Minibinder design against ribose 5-phosphate isomerase B

Target, ribose 5-phosphate isomerase B from Flavobacteriales: MNITIGSDHAGVEYKSEITHFLEQKKYKILDVGTYTKESVDYPDYAHLVAQEVMAGSEFGILICGSGNGVSMAANKHKGIRAAICWNKEIAKLARNHNNANIISLPARFLKKSDALKIIETFLSEGFDGGRHINRVNKI

Starting minibinder, 69 residues: DIITEIAIELYKYKELLLNGEGTSEVIERAKKIIKIAKDLLETDDSFSENRREFLKRIIKRLEKALAAQ

The predicted pose of the binder on its target:
Amino acid sequence: MNITIGSDHAGVEYKSEITHFLEQKKYKILDVGTYTKESVDYPDYAHLVAQEVMAGSEFGILICGSGNGVSMAANKHKGIRAAICWNKEIAKLARNHNNANIISLPARFLKKSDALKIIETFLSEGFDGGRHINRVNKI
Amino acid sequence: DIITEIAIELYKYKELLLNGEGTSEVIERAKKIIKIAKDLLETDDSFSENRREFLKRIIKRLEKALAAQ
């Protein structure tokens, strides 16, 4: 499974830990940056992740302070459904009901251990289909 | 790092071209950044294959946008 991951400066440490965790589980990770805590413009990374998901990465992962800005930027791309997830239940529903293909993590509001569990839930859940298909198609 | 910085520039020029903002200056700068990116790929073998393939995909997208001008 190919995954593309990106973050602004607030998410660098989370991104590093998530990447390591997923590589141990045999995921193929493309990390598009950033790599230091120097301030950067989060939309640059959200756009790269969104574009790679449209090009063949099955999922994208975005990390920033609140998750809002990267989600907004990613959602400008046709076919992208980025969801902010701050607990496992929201991550499950983002997959089951919304067929989200990008998860955004609000690093300032999560412990790293919780972020790993949220990611694991997101990646393990499927789309339920059924009545959700028409609703997702209107996005 | 240098791949990410170049990738962001390539993306930005692609977006300018696709949004109808393809002035002669934008077109010339896009050609220059493509050359820089291709030279990097030819001269530096220190990057992982998936990051090299990533840069190649972004180059190709900008080249496609240039061809449509």

The site combined a target helix carrying Asp44, Tyr45, His47, Leu48, Gln51 and Glu52 with a strand running through Ile29, Leu30 and Asp31, and a loop bearing Val32 and Tyr35. Leu30, Val32 and Leu48 formed a hydrophobic patch, bordered by polar side chains and accessible backbone. The binder lay against it with its first and third helices. All structures and binding outcomes described here were computed, and none was measured.

The first variant was A7L+N50S. Binder Ala7, in the first helix, rested against target Leu48, and Asn50, in the third, hydrogen-bonded to the backbone of target Ile29. Predicted affinity fell sharply relative to the start, and no reliable bound arrangement emerged. Leucine may have been too large for the space beside Leu48, or serine too short to reach the strand, but their effects could not be separated.

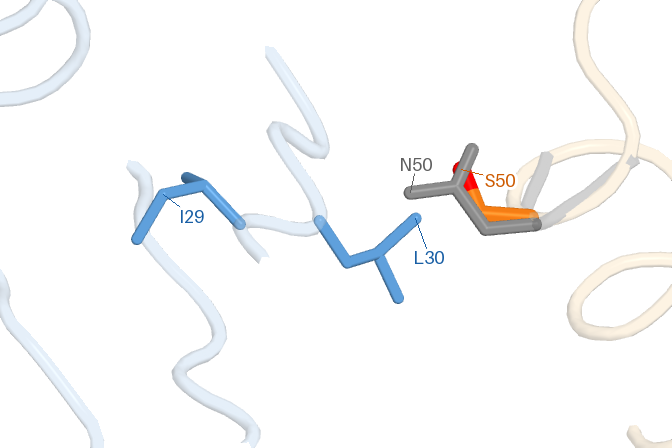
N50S laid onto the earlier design's pose, with the old side chain in gray, the new one in orange and target Ile29 and Leu30 in blue. In every panel, a dashed line is a polar contact in that particular model; the text follows the consensus of the predictions, so the two can differ.

A30S+N50R changed Ala30, a second-helix residue with no lasting target contact, together with the same Ile29-bonded asparagine. Predicted affinity increased, and this variant became the current lead. Arg50 kept the backbone bond and also lay against target Lys28 and Leu30, while Ser30 stayed out of the interface. Arginine's longer reach along the strand is a plausible explanation, although neither change was tested alone.

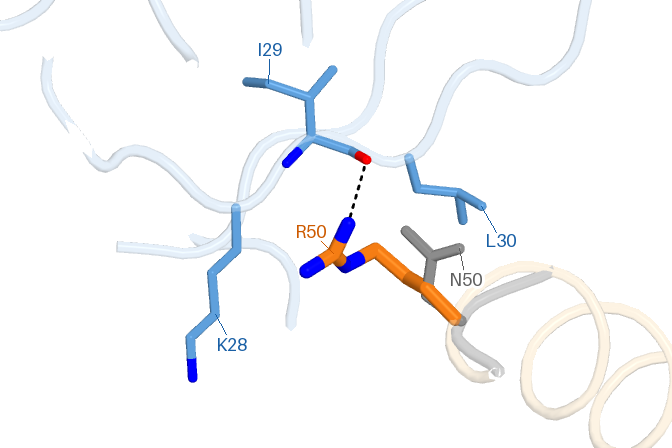
N50R beside target Lys28, Ile29 and Leu30.

I8L replaced a first-helix isoleucine nestled among target Asp44, Tyr45 and Leu48. Computed binding went down steeply, and the binder could no longer be placed with confidence. The two side chains have the same size but branch at different carbons, which suggests that this spot depended on shape as well as hydrophobicity.

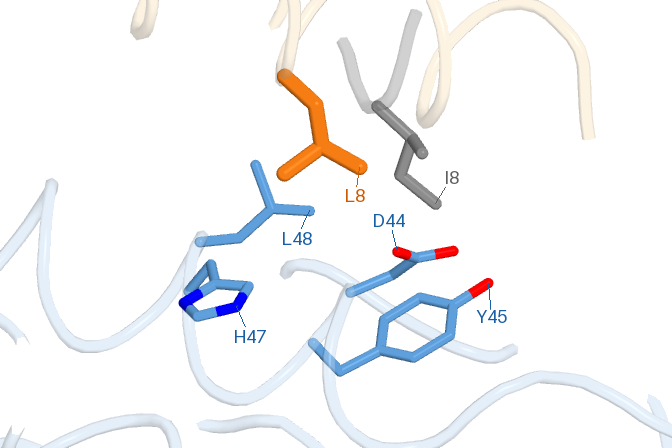
I8L with target Asp44, Tyr45, His47 and Leu48.

F54Y added a hydroxyl to a third-helix ring that sat against target Leu30, Val32, Leu48 and Glu52. The change was predicted to weaken binding greatly. Tyr54 kept the other contacts but lost Leu48, and binder Arg51 lost its bond to the backbone of target Asp31. The largely hydrophobic patch probably could not take a polar hydroxyl without displacing the ring.

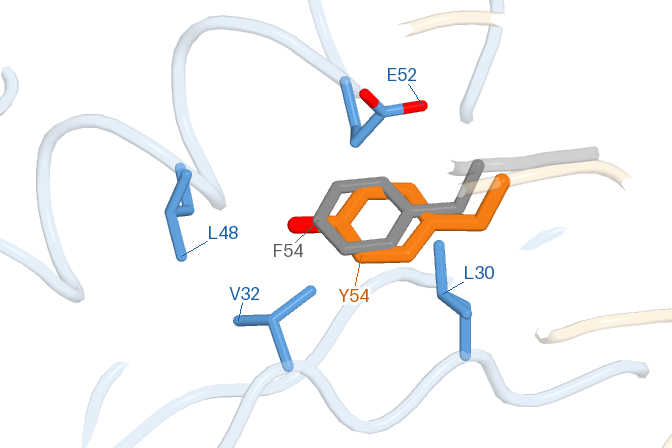
F54Y among target Leu30, Val32, Leu48 and Glu52.

T4L+R50L put leucine on both contacting helices. Binder Thr4 had hydrogen-bonded to the backbone of target Val32 and touched Val32 and Tyr45, while Arg50 had held the strand from Lys28 to Leu30. Predicted affinity decreased by a wide margin. Leu4 lay against target Gly33 and Thr34 instead, and Leu50 only grazed Ile29 and Leu30. Binder Ile8 lost target Leu48, though Arg51 gained packing against Tyr35. Leucine side chains cannot form hydrogen bonds, a likely handicap at either position.

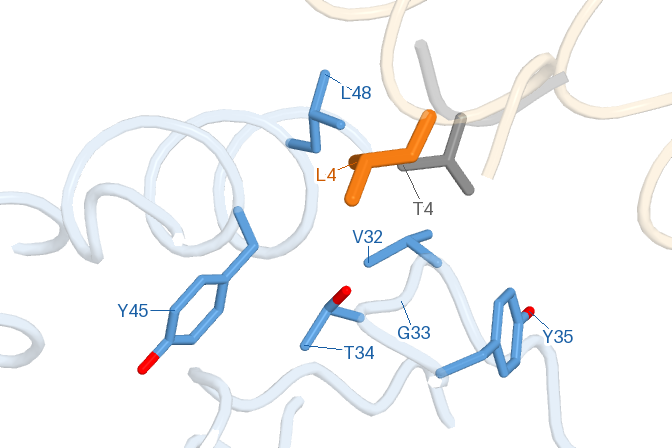
T4L near the target loop from Val32 to Tyr35, with Tyr45 and Leu48.

R51Q+F54Y paired the tyrosine on the hydrophobic patch with a change to third-helix Arg51, which hydrogen-bonded to target Tyr35 and the Asp31 backbone. Predicted affinity fell far below that of the current lead, with no dependable pose. F54Y had already been very costly alone, so the result said little about glutamine.

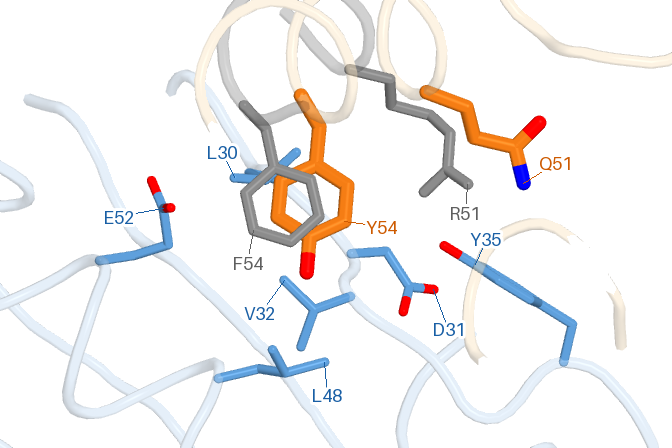
R51Q and F54Y with target Leu30, Asp31, Val32, Tyr35, Leu48 and Glu52.

In Y11S+R50W, serine replaced a first-helix tyrosine that leaned on target His47, Gln51 and His77, and tryptophan replaced the arginine on the strand. Computed binding went down a long way, and the arrangement of the complex was uncertain. Loss of the broad aromatic surface at position 11 and of the flexible hydrogen-bond donor at position 50 may both have contributed.

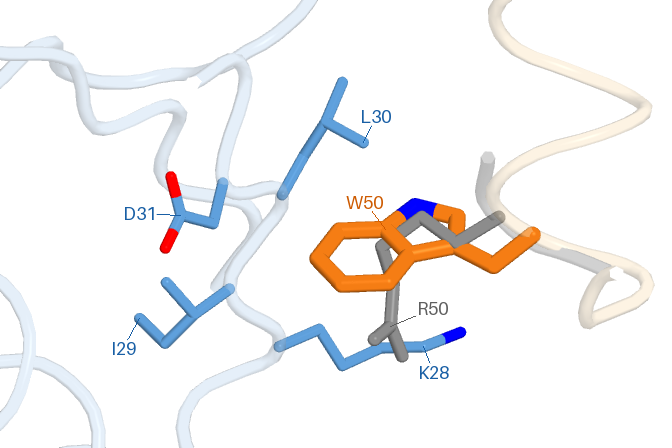
R50W alongside the target strand from Lys28 to Asp31.

K14R+R51S altered first-helix Lys14, which hydrogen-bonded to target Gln51, and Arg51, the partner of target Asp31 and Tyr35. Predicted affinity decreased. Arg14 merely brushed target Ala55, Ser51 touched Tyr35, and the binder shifted. Its Asp1 left Tyr35, Ala7 left Leu48, and Thr4 traded its bond to Val32 for one to Tyr45. Binder Tyr11 gained contact with Leu48 and a bond to Glu52, apparently too little to make up for the losses.

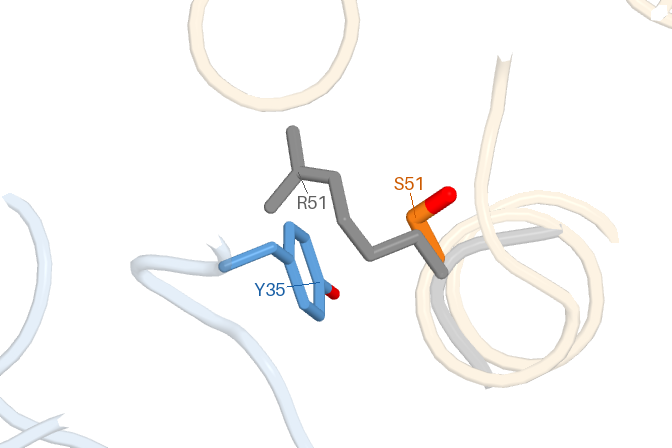
R51S beside target Tyr35, with the old binder laid onto the new pose.

T4A trimmed the threonine that bonded to the target's Val32 backbone and touched Val32 and Tyr45. This was predicted to weaken binding. Ala4 made only faint contact with those two residues, while binder Arg51 picked up packing against Tyr35. Threonine's hydroxyl, its modest bulk or both therefore seemed useful.

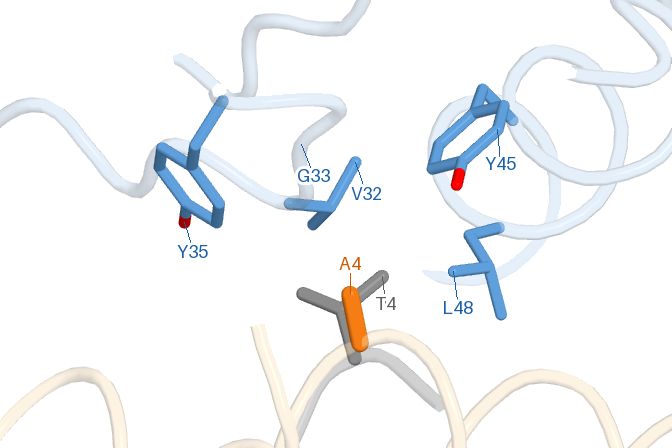
T4A with target Val32, Gly33, Tyr35, Tyr45 and Leu48.

Y11H+R61P changed the tyrosine lying against target His47, Gln51 and His77, along with third-helix Arg61, which touched Gln51 and formed a salt bridge with Glu52. Predicted affinity fell. His11 kept His47 and hydrogen-bonded to Gln51 but did not reach His77, and Pro61 scarcely met Gln51. Binder Ile58 settled against Gln51, while Lys12 lost its salt bridge to target Asp44. The smaller ring, the lost charge pairs and proline's tendency to disrupt helices were all possible causes.

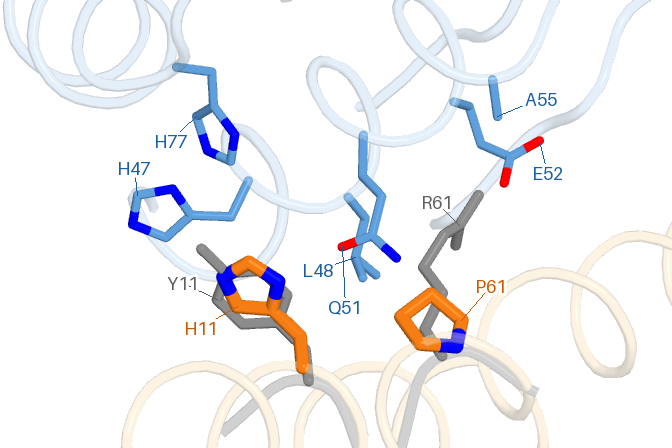
Y11H and R61P with target His47, Leu48, Gln51, Glu52, Ala55 and His77.

R51Y put an aromatic ring in place of the arginine bonded to target Asp31 and Tyr35. Predicted affinity was essentially unchanged, and the change was not kept. Tyr51 gave up both bonds and rested on target Leu30. Binder Thr4 moved its bond from Val32 to Tyr45 and touched Tyr35, and Tyr11 gained contact with Leu48 as Ala7 lost it. New packing appeared to balance the lost bonds.

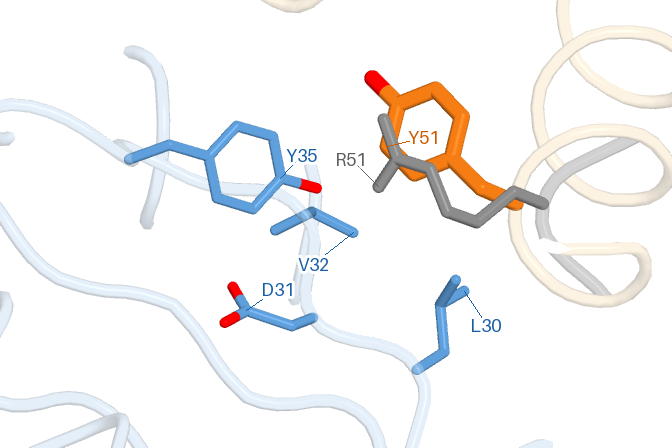
R51Y near target Leu30, Asp31, Val32 and Tyr35.

R50W was then made alone, removing the arginine that lay on target Lys28 and Leu30 and bonded to the Ile29 backbone. Computed binding went down. Trp50 touched target Asn2 and Lys28 but made no backbone bond, so bulk seemed a poor substitute for hydrogen bonding. The loss was smaller than with Y11S+R50W, implying that Y11S had added its own cost.

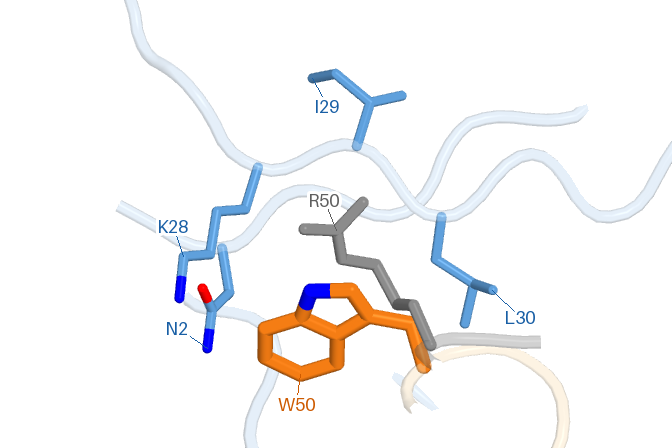
R50W with target Asn2, Lys28, Ile29 and Leu30.

T4A+K14T shortened two hydrogen-bonding side chains, Thr4 at the target's Val32 backbone and Lys14 at its Gln51. The pair was predicted to weaken binding severely. Ala4 only skimmed target Val32, Tyr35 and Leu48, and Thr14 had no consistent partner. Since T4A alone had cost less, K14T probably deepened the loss by leaving Gln51 without its hydrogen bond.

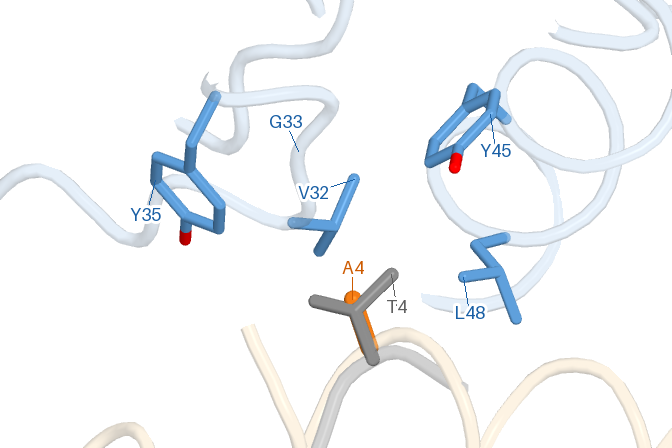
T4A amid target Val32, Gly33, Tyr35, Tyr45 and Leu48.

D1M+K12T replaced the binder's N-terminal Asp1, which touched target Tyr35, and first-helix Lys12, which formed the salt bridge with Asp44. Predicted affinity rose, and both changes were carried into the current lead. Met1 lay against Tyr35, while Thr12 made no lasting contact. Binder Thr4 gained a bond to Tyr35, and Arg50 reached target Asn2 and bonded to the Ile3 backbone, though Arg61 lost its salt bridge to Glu52. Methionine may suit an aromatic neighbor better than aspartate does, but the credit could not be assigned. Neither lost salt bridge appeared essential.

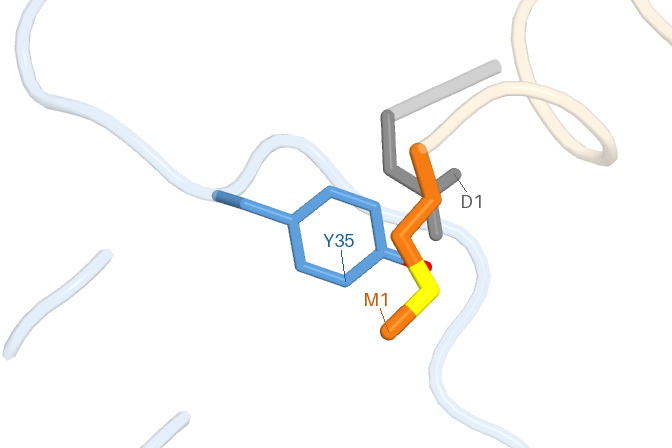
D1M next to target Tyr35.

K14R+I58V changed the lysine bonded to target Gln51 and third-helix Ile58, which made only glancing contact with Leu48 and Gln51. There was a large decrease in predicted affinity. Arg14 hardly reached Gln51 and Val58 had no stable contact, although binder Arg61 regained its salt bridge to Glu52. As with earlier changes at position 14, the missing bond to Gln51 may have mattered, but the contacts did not fully explain so large a drop.

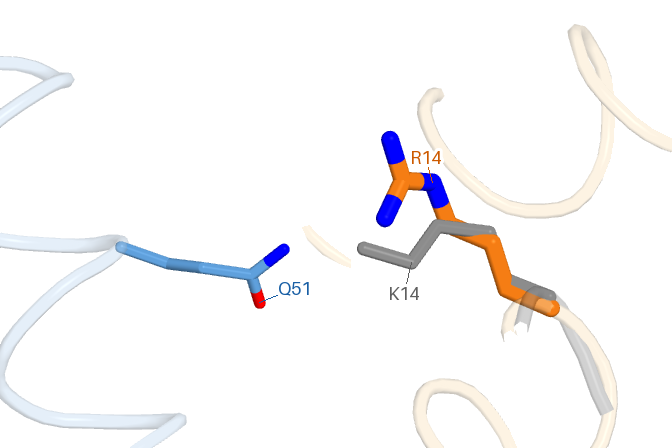
K14R beside target Gln51.

I58Q placed a polar amide where the isoleucine had lightly touched target Leu48 and Gln51. It was predicted to strengthen binding and joined the current lead. Gln58 hydrogen-bonded to target Gln51, while binder Lys14 gave up its own bond to that residue. Glutamine can both donate and accept hydrogen bonds, and position 58 may have offered the better approach to Gln51.

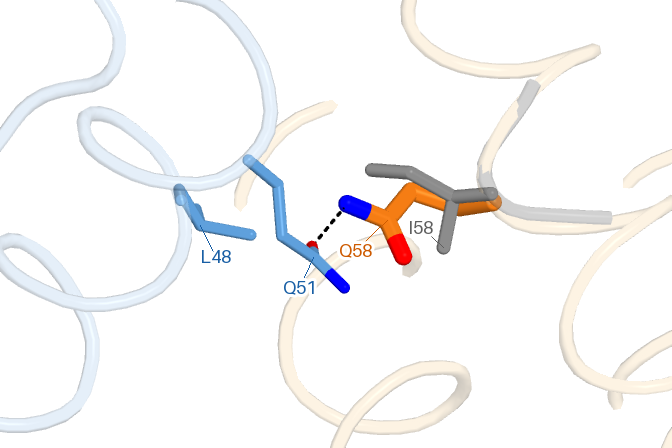
I58Q with target Leu48 and Gln51.

I8L was tried on this updated lead, where Ile8 still sat among target Asp44, Tyr45 and Leu48. Predicted affinity again fell steeply. Leu8 kept Asp44 and Tyr45 but lost Leu48. Binder Thr4 lost its bond to the Val32 backbone, and Tyr11 lost His77 and a bond it had acquired to His47. New packing of Thr4 against Tyr35 and of Tyr11 against Leu48 did not compensate. The altered branching seemed to unsettle contacts along the first helix.

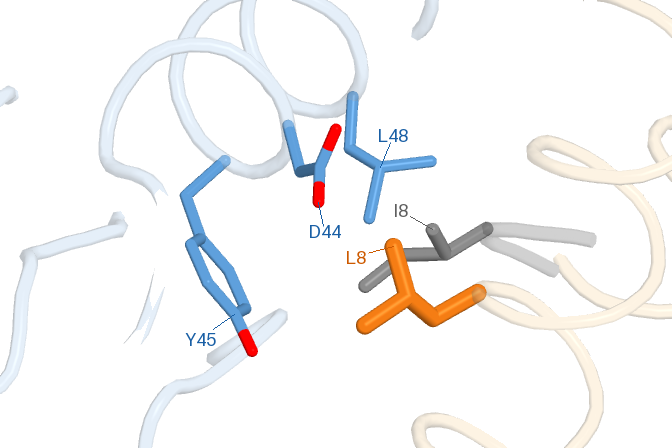
I8L among target Asp44, Tyr45 and Leu48.

The best design overall carried D1M+K12T+A30S+N50R+I58Q: MIITEIAIELYTYKELLLNGEGTSEVIERSKKIIKIAKDLLETDDSFSERRREFLKRQIKRLEKALAAQ

Its predicted affinity was far above that of the start, and its interface was modelled with confidence. In that model, binder Arg50 lay against target Asn2 and Leu30 and hydrogen-bonded to the backbone of Ile3 and Lys28, as well as to the target's own Thr4 and Ser57.

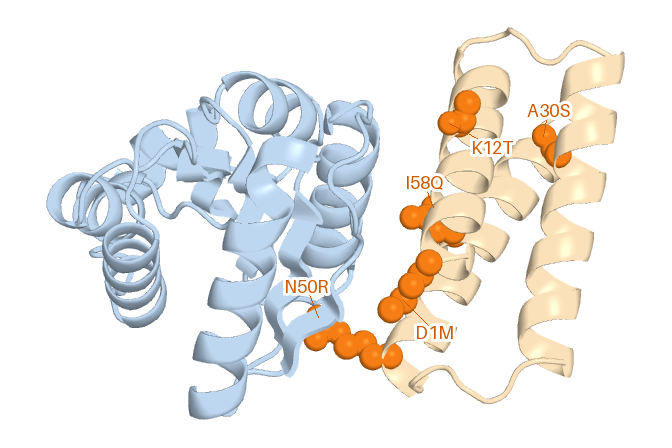
The whole final complex, with the target in pale blue, the binder in pale orange and side chains that differ from the start as orange spheres.

For this target, the predictions favor a closely fitted hydrophobic center, with binder Ile8 against target Tyr45 and Leu48, Phe54 on Leu30, Val32 and Leu48, and probably a small residue at position 7. Around it they favor threonine at position 4 for the Val32 backbone, tyrosine at 11 for His47 and His77, arginine at 50 for the strand backbones, and a hydrogen-bond partner for Gln51, best supplied here by glutamine at 58. Position 51 accepted arginine or tyrosine. Methionine at position 1 was favored only as tested, alongside Thr12. The salt bridges from positions 12 and 61 appeared dispensable, while binder Arg57, paired with target Glu52, was never changed. The predictions argue against leucine at 8, tyrosine at 54, alanine at 4 and tryptophan at 50. On the weaker evidence of paired changes, they also discourage leucine at 4, 7 or 50, a smaller residue at 11, proline at 61, and replacing Lys14 when nothing else bonds to Gln51.